# Designing a minibinder against Sporocytophaga TonB

An exposed β-strand poses a particular chemical problem. Its backbone offers hydrogen bonds to almost any partner strand, so recognition must also come from the side chains around it. The target here, the energy transducer TonB from Sporocytophaga, presented such a strand amid both hydrophobic and charged residues.

Target sequence: MFRFILLFILILPVKTFGQNYKAAESSADSIIPATFKGDLQKFLVKTLKYPPEAVKEGIQGKVVVAFSVDTNGVISNPRVEKSVHESLDNEALRLIRLMPPWNPATQNGKTVMSEKSFPVIFRVTEK

Starting minibinder, 63 residues: QRKRRPHIVSPYYVPEYPNSEASKRLYAALLYYEDRGIDIFDPEVRKIIDELFEEVDEEYDNQ

Structure prediction before any mutation:
Amino acid sequence: MFRFILLFILILPVKTFGQNYKAAESSADSIIPATFKGDLQKFLVKTLKYPPEAVKEGIQGKVVVAFSVDTNGVISNPRVEKSVHESLDNEALRLIRLMPPWNPATQNGKTVMSEKSFPVIFRVTEK
Amino acid sequence: QRKRRPHIVSPYYVPEYPNSEASKRLYAALLYYEDRGIDIFDPEVRKIIDELFEEVDEEYDNQ
Repeated sequence: MFRFILLFILILPVKTFGQNYKAAESSADSIIPATFKGDLQKFLVKTLKYPPEAVKEGIQGKVVVAFSVDTNGVISNPRVEKSVHESLDNEALRLIRLMPPWNPATQNGKTVMSEKSFPVIFRVTEK
Repeated sequence: QRKRRPHIVSPYYVPEYPNSEASKRLYAALLYYEDRGIDIFDPEVRKIIDELFEEVDEEYDNQ
């Protein structure tokens, strides 16, 4: 009892502690990011296909696609940030275009527009 | 007969099943390197990632 009450008061002056938490939450990173609704894993497994020609040619790499998520969770401006090959880039873009609306980002409890970067790794192994 | 086995993965995709222990290690490594901005095709890390993919392939073959 004594340790709890005294330490709480001394360590966390109500104004200073509240300011630190609120300042940290409201400073550079007060944004809660947009998130996919439902099971992202199942969506990826169901939707992504390795282009057969890319498999045949052993074309692999990490494609990074970007897109905007508006305040209603609607995706717009899908684009390639890191390109590997046209076939892989097009497949990654196709994935994004098929995504359902996301949960939008929030800042201080209000929905905001945000940008999302989504890496897709295409890897071919041989045995 | 040689096989080319395609893999499509994302660091933010953590599958529950049919994820083997090899798959869990692969995805943990992918997330680890993505969080640090390390390119998994960079020569310094590529051996590690290649070994993890080989482990996944071995488990797939042993189903």

Nothing was measured: all structures and binding effects came from computational prediction.

In the starting model, binder residues 3–9 ran along target residues 121–127, with loops and two helices supplying further contacts. Each round was compared with the parent sequence, meaning the best design so far, and only replacements that improved on it were carried forward.

## Round 1. P15T and F41T

Compared with the parent sequence, the binder carrying P15T and F41T showed a predicted loss of affinity. Binder P15 had rested on target Q41, while binder F41 had covered target Q60, G61, K62, I121 and R123. The variant could not be placed reliably. Threonine offers much less surface than phenylalanine, but either replacement could have been responsible.

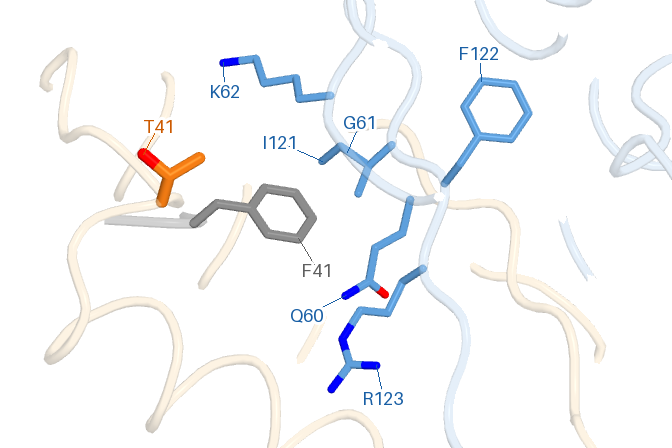
F41T laid onto the parent's pose near target Q60, G61, K62, I121 and R123, with the old side chain gray, the new one orange and target residues blue. In every panel, a dashed line is a polar contact in that particular model; the text goes by what most predictions agree on, which may be fewer bonds.

## Round 2. S10N and Y13I

S10N with Y13I was predicted to bind much more strongly, and both were kept. Binder N10 preserved serine's hydrogen bond to the backbone of target P119. Binder Y13 had touched target Q41, L44 and V45, whereas I13 left V45 and added L40 and F118. The branched aliphatic side chain may have suited this hydrophobic patch better, although neither replacement was tested alone.

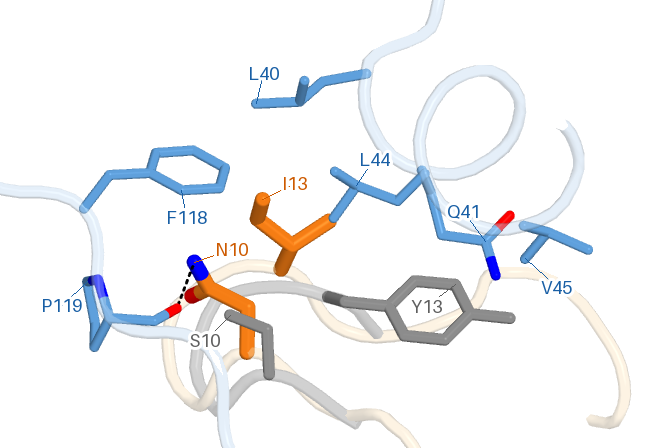
Y13I and S10N with target L40, Q41, L44, V45, F118 and P119.

## Round 3. E34R

For E34R, the model indicated severely impaired binding. Binder E34, in the first helix, had formed a salt bridge with target K62, and no dependable complex emerged without it. Arginine presumably turned an attraction into a repulsion.

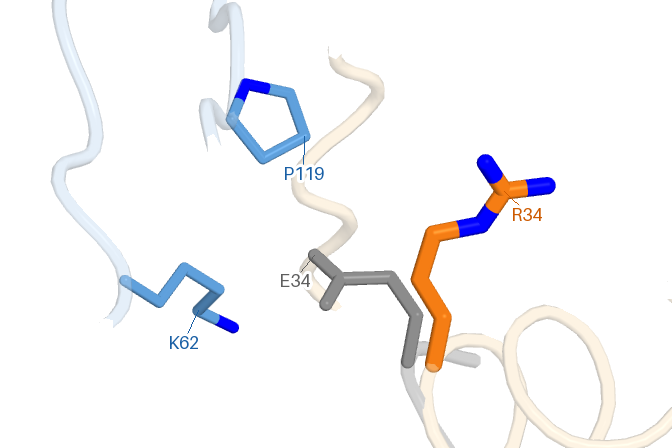
E34R laid onto the parent's pose beside target K62 and P119.

## Round 4. D35N and R46N

D35N with R46N appeared highly beneficial to predicted binding, and both entered the parent sequence. Binder position 35 made no consistent target contact before or after. In the second helix, binder R46 had held its positive charge near target R123. N46 hydrogen-bonded to that arginine instead, and binder I49 now packed against it too. Relief of repulsion is a plausible explanation, though D35N may have contributed.

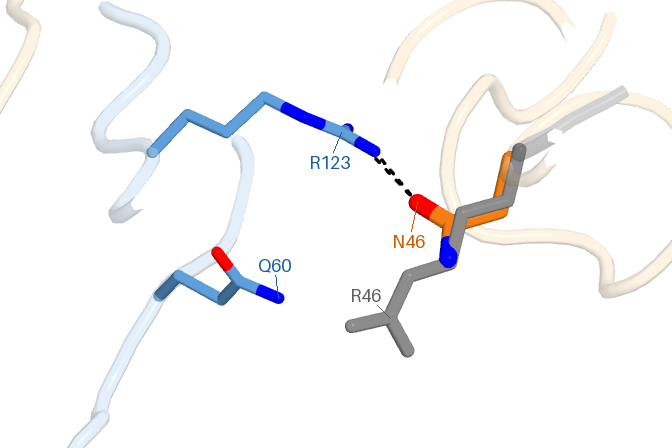
R46N with target Q60 and R123.

## Round 5. E34F

E34F greatly weakened predicted binding. Phenylalanine could not reproduce binder E34's salt bridge to target K62, and the binder's placement became uncertain. Since a neutral replacement also fared badly, losing the carboxylate probably mattered in itself.

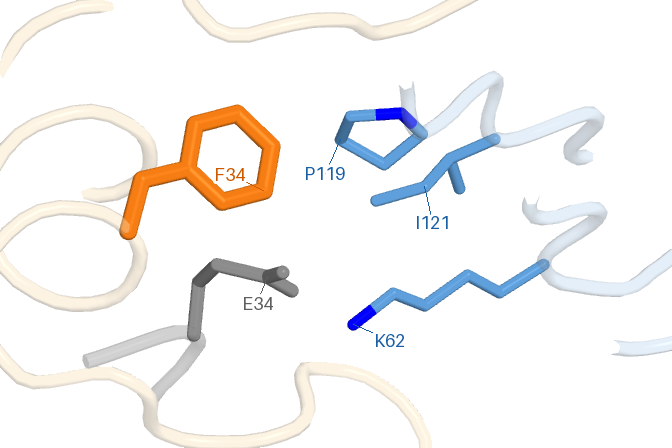
E34F with target K62, P119 and I121.

## Round 6. P6S

Relative to the parent sequence, P6S lowered the computed affinity. Binder P6 had nestled against target Y50 and V55, but serine reached only Y50. Neighboring binder H7 also stopped packing against target R123 and T125. Proline may have supplied both nonpolar surface and a backbone constraint that positioned the strand.

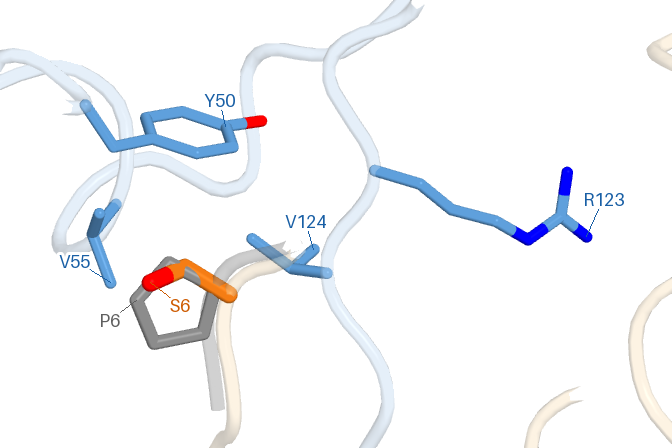
P6S with target Y50, V55, R123 and V124.

## Round 7. F41Y

F41Y and the parent sequence were roughly equivalent in predicted binding, so phenylalanine stayed. Binder Y41 retained target Q60 and G61, exchanged K62 and I121 for R123, and hydrogen-bonded to the backbone of F122. The new bond may simply have offset lost packing and the cost of taking a hydroxyl out of water.

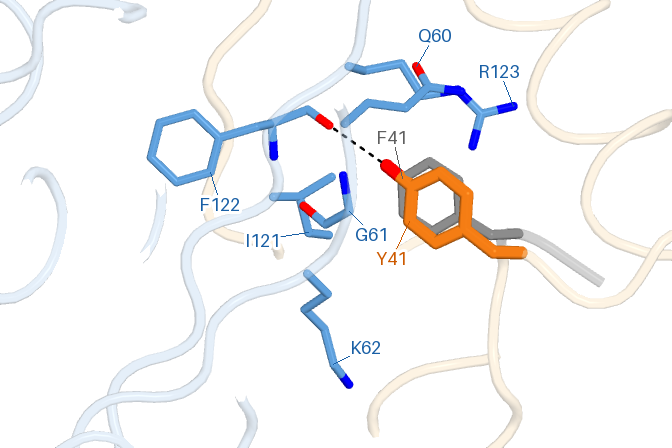
F41Y with target Q60, G61, K62, I121, F122 and R123.

## Round 8. I13F and E34A

The prediction for I13F with E34A was sharply impaired binding. Binder I13 had contacted target L40, Q41, L44 and F118, of which phenylalanine kept only L40. Binder A34 lost the salt bridge to target K62. Poorer packing and lost charge pairing could each have contributed.

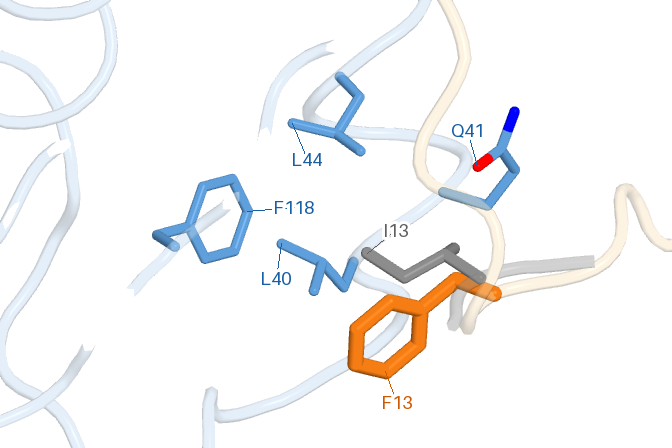
I13F with target L40, Q41, L44 and F118.

## Round 9. L30M and F53H

L30M with F53H appeared very detrimental to modelled binding. Binder L30 had only grazed target I121, while binder F53 had lain against target R123 and T125. Smaller, more polar histidine may have covered that surface poorly, but with no trustworthy pose the cause remained open.

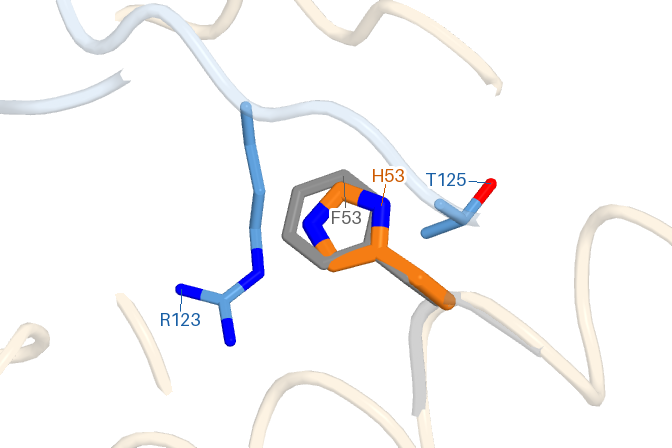
F53H laid onto the parent's pose beside target R123 and T125.

## Round 10. F41W

F41W improved predicted binding and was carried forward. Like phenylalanine, binder W41 contacted target Q60, G61 and K62, but it reached R123 in place of I121. The broad indole ring plausibly covered more of the surface around the glycine, which has no side chain to obstruct it.

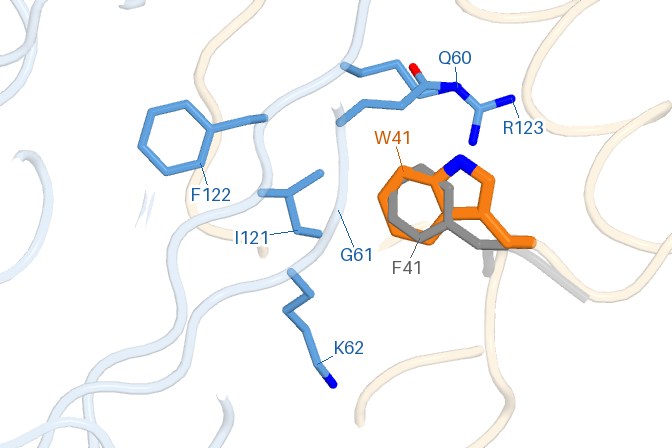
F41W with target Q60, G61, K62, I121, F122 and R123.

## Round 11. P6I and P11F

Against the parent sequence, P6I with P11F showed a large drop in predicted affinity. Binder P6 had contacted target Y50 and V55, and binder P11 had contacted target P119 and I121. The variant found no convincing pose. Both replacements were hydrophobic, which suggests that proline's compact shape or rigidity mattered at one or both positions.

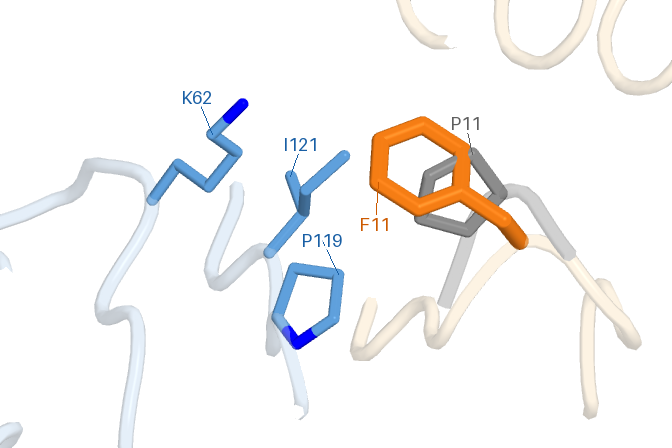
P11F with target K62, P119 and I121.

## Round 12. P15N and I49V

P15N with I49V came out weaker in predicted binding. Binder N15 merely brushed target Q41 and V45, where proline had packed against Q41. Binder V49 still touched target R123, but binder V9 lost its packing on target I121. The loop may have loosened without proline, although the shorter side chain at 49 could also have mattered.

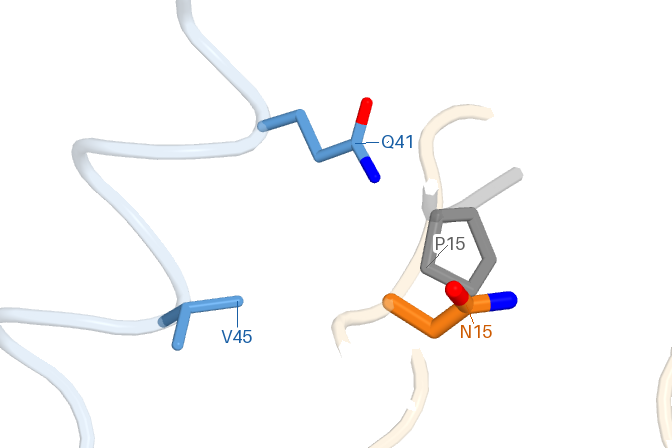
P15N with target Q41 and V45.

## Round 13. V9L

The model indicated improved binding for V9L, which joined the parent sequence. Both valine and leucine at binder position 9 paired backbones with target I121 and packed against it. Leucine's longer reach may have given a closer fit, but the contacts did not clearly explain the gain.

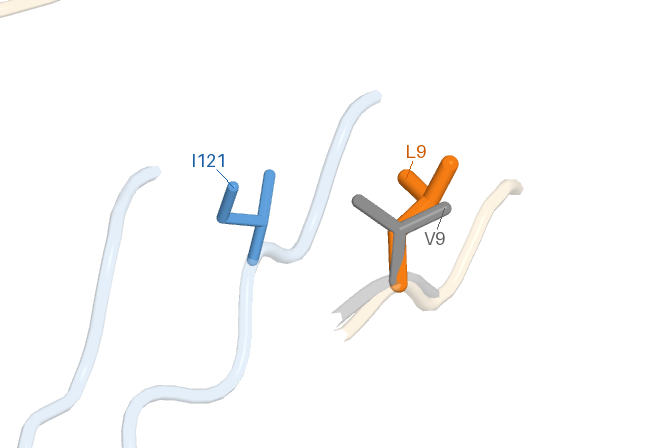
V9L with target I121.

## Round 14. Q1E and H7G

Q1E with H7G appeared strongly detrimental to predicted binding, and the resulting pose was unreliable. Binder Q1 had scarcely met target K127. Binder H7 had paired backbones with target R123, packed against R123 and T125, and hydrogen-bonded to T125. Glycine removes the side chain and favors strands poorly, making H7G the likelier, though unproven, cause.

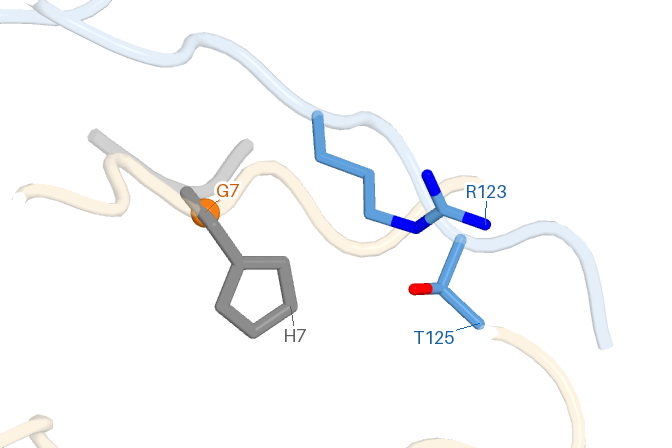
H7G with target R123 and T125.

## Round 15. K3R and R5Y

K3R with R5Y had little effect on predicted binding, and neither was kept. Binder positions 3 and 5 retained their backbone hydrogen bonds to target K127 and T125, respectively. Binder Y5 added packing on K127, while binder H7 lost packing on T125. These positions seemed to act mainly through their backbones.

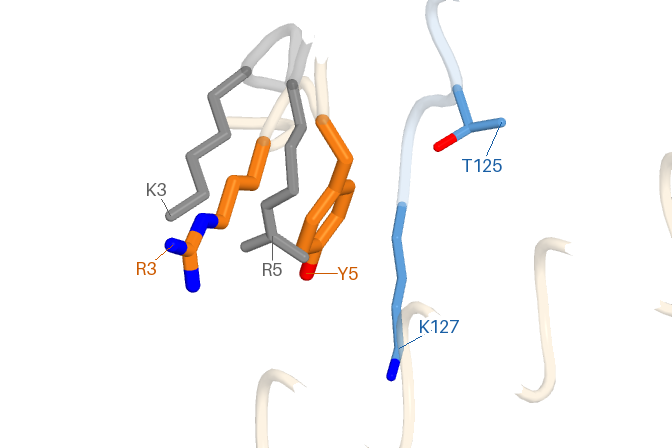
R5Y and K3R with target T125 and K127.

## Round 16. W41H

Compared with the parent sequence, W41H showed a large loss of computed affinity. Binder H41 hydrogen-bonded to the backbone of target K62, but its packing shrank to G61 alone. Binder I49 also lost target R123. As with tyrosine, an added hydrogen bond brought no advantage, suggesting that broad packing mattered more here.

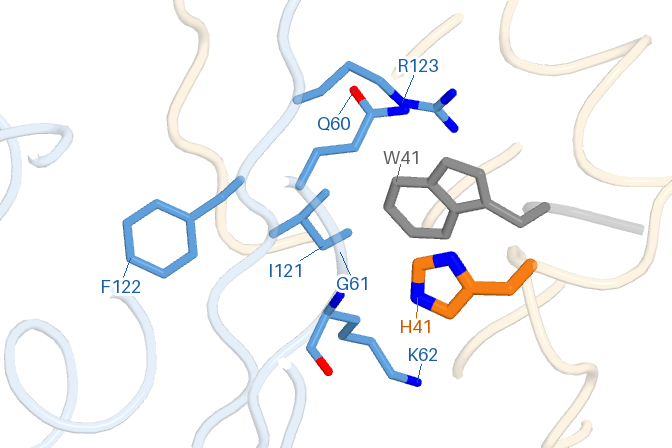
W41H with target Q60, G61, K62, I121, F122 and R123.

## Round 17. I13L

I13L was about equivalent to the parent sequence in predicted binding, so isoleucine remained. Binder L13 kept target L40, Q41 and F118 but lost L44, while binder N10 gained packing on target P119. The patch apparently accepted either aliphatic shape.

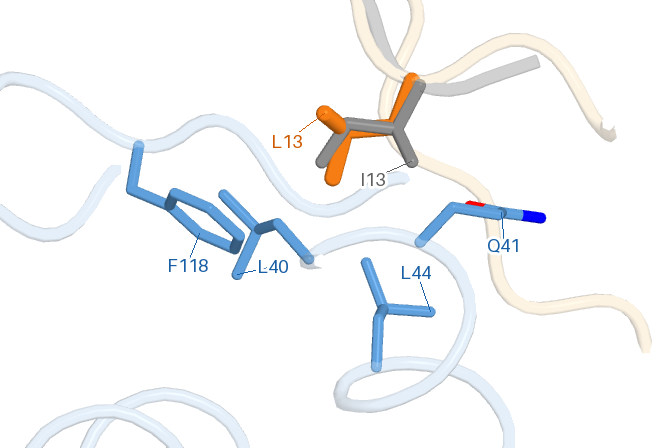
I13L with target L40, Q41, L44 and F118.

## Round 18. K3R and D57Y

For K3R with D57Y, the model indicated greatly impaired binding. Binder R3 kept its backbone pairing with target K127. Binder Y57 preserved aspartate's hydrogen bond to target T125 and added packing on T125 and K127. However, binder H7 lost packing on target R123, and binder W41 on target K62. Because K3R had been tolerated alongside R5Y, suspicion fell on D57Y, which added bulk and removed negative charge near a basic surface.

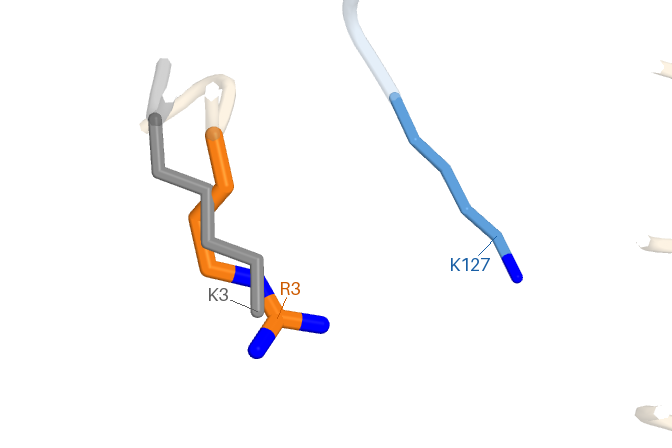
K3R with target K127.

## Round 19. R4Q

R4Q appeared inconsequential for predicted binding and was not retained. Binder Q4 kept arginine's packing on target V55, V124 and E126 and its hydrogen bond to the V55 backbone, but lost the one to K56. A hydrogen bond replaced the salt bridge to target E126, so that charge pair seemed dispensable.

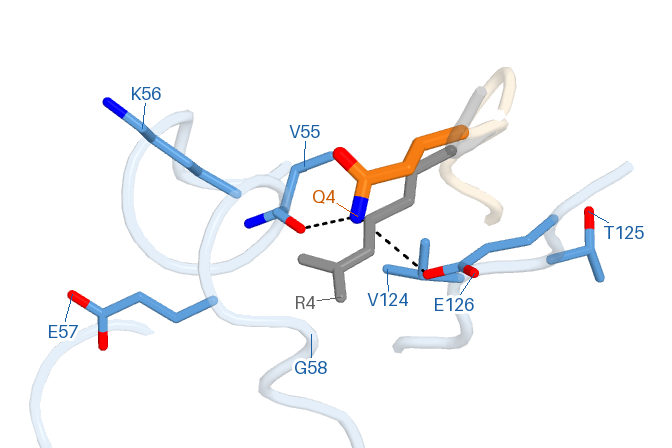
R4Q with target V55, K56, V124 and E126.

## What the target asked of a binder

The best design came from round 13 and carried V9L, S10N, Y13I, D35N, F41W and R46N. It was predicted to bind far better than the starting design, with a confidently modelled interface.

Final sequence: QRKRRPHILNPYIVPEYPNSEASKRLYAALLYYENRGIDIWDPEVNKIIDELFEEVDEEYDNQ

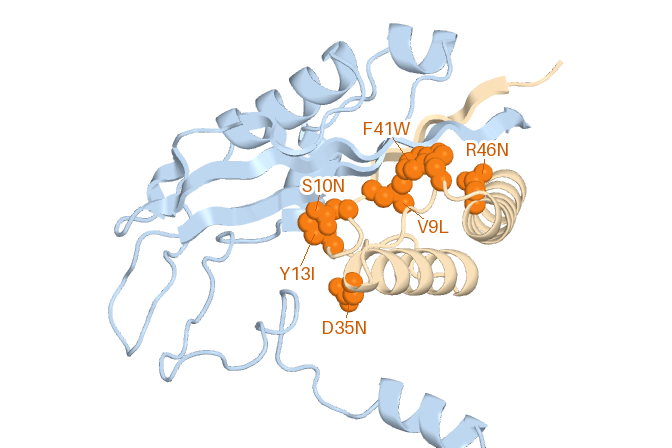
The final complex, with the target pale blue, the binder pale orange and side chains that differ from the start as orange spheres.

The predictions favored a binder strand paired along target I121–K127, with proline at binder position 6 against target Y50 and V55, and leucine at 9 against target I121. Binder position 13 suited isoleucine or leucine near target L40 and F118. Binder position 41 called for a large aromatic ring over target Q60–K62, with tryptophan the best tried.

The target's positive charges also shaped the preferences. The models favored glutamate at binder position 34 opposite target K62 and, on evidence from a paired replacement, neutral asparagine at 46 beside target R123. Binder positions 3–5 tolerated the side chains tried in rounds 15 and 19.

The predictions argued against losing the acid at binder position 34, putting serine at 6, or shrinking the ring at 41 for the sake of a hydrogen bond. More tentatively, since they were changed only in pairs, binder H7, P11, P15, F53 and D57 seemed best left in place.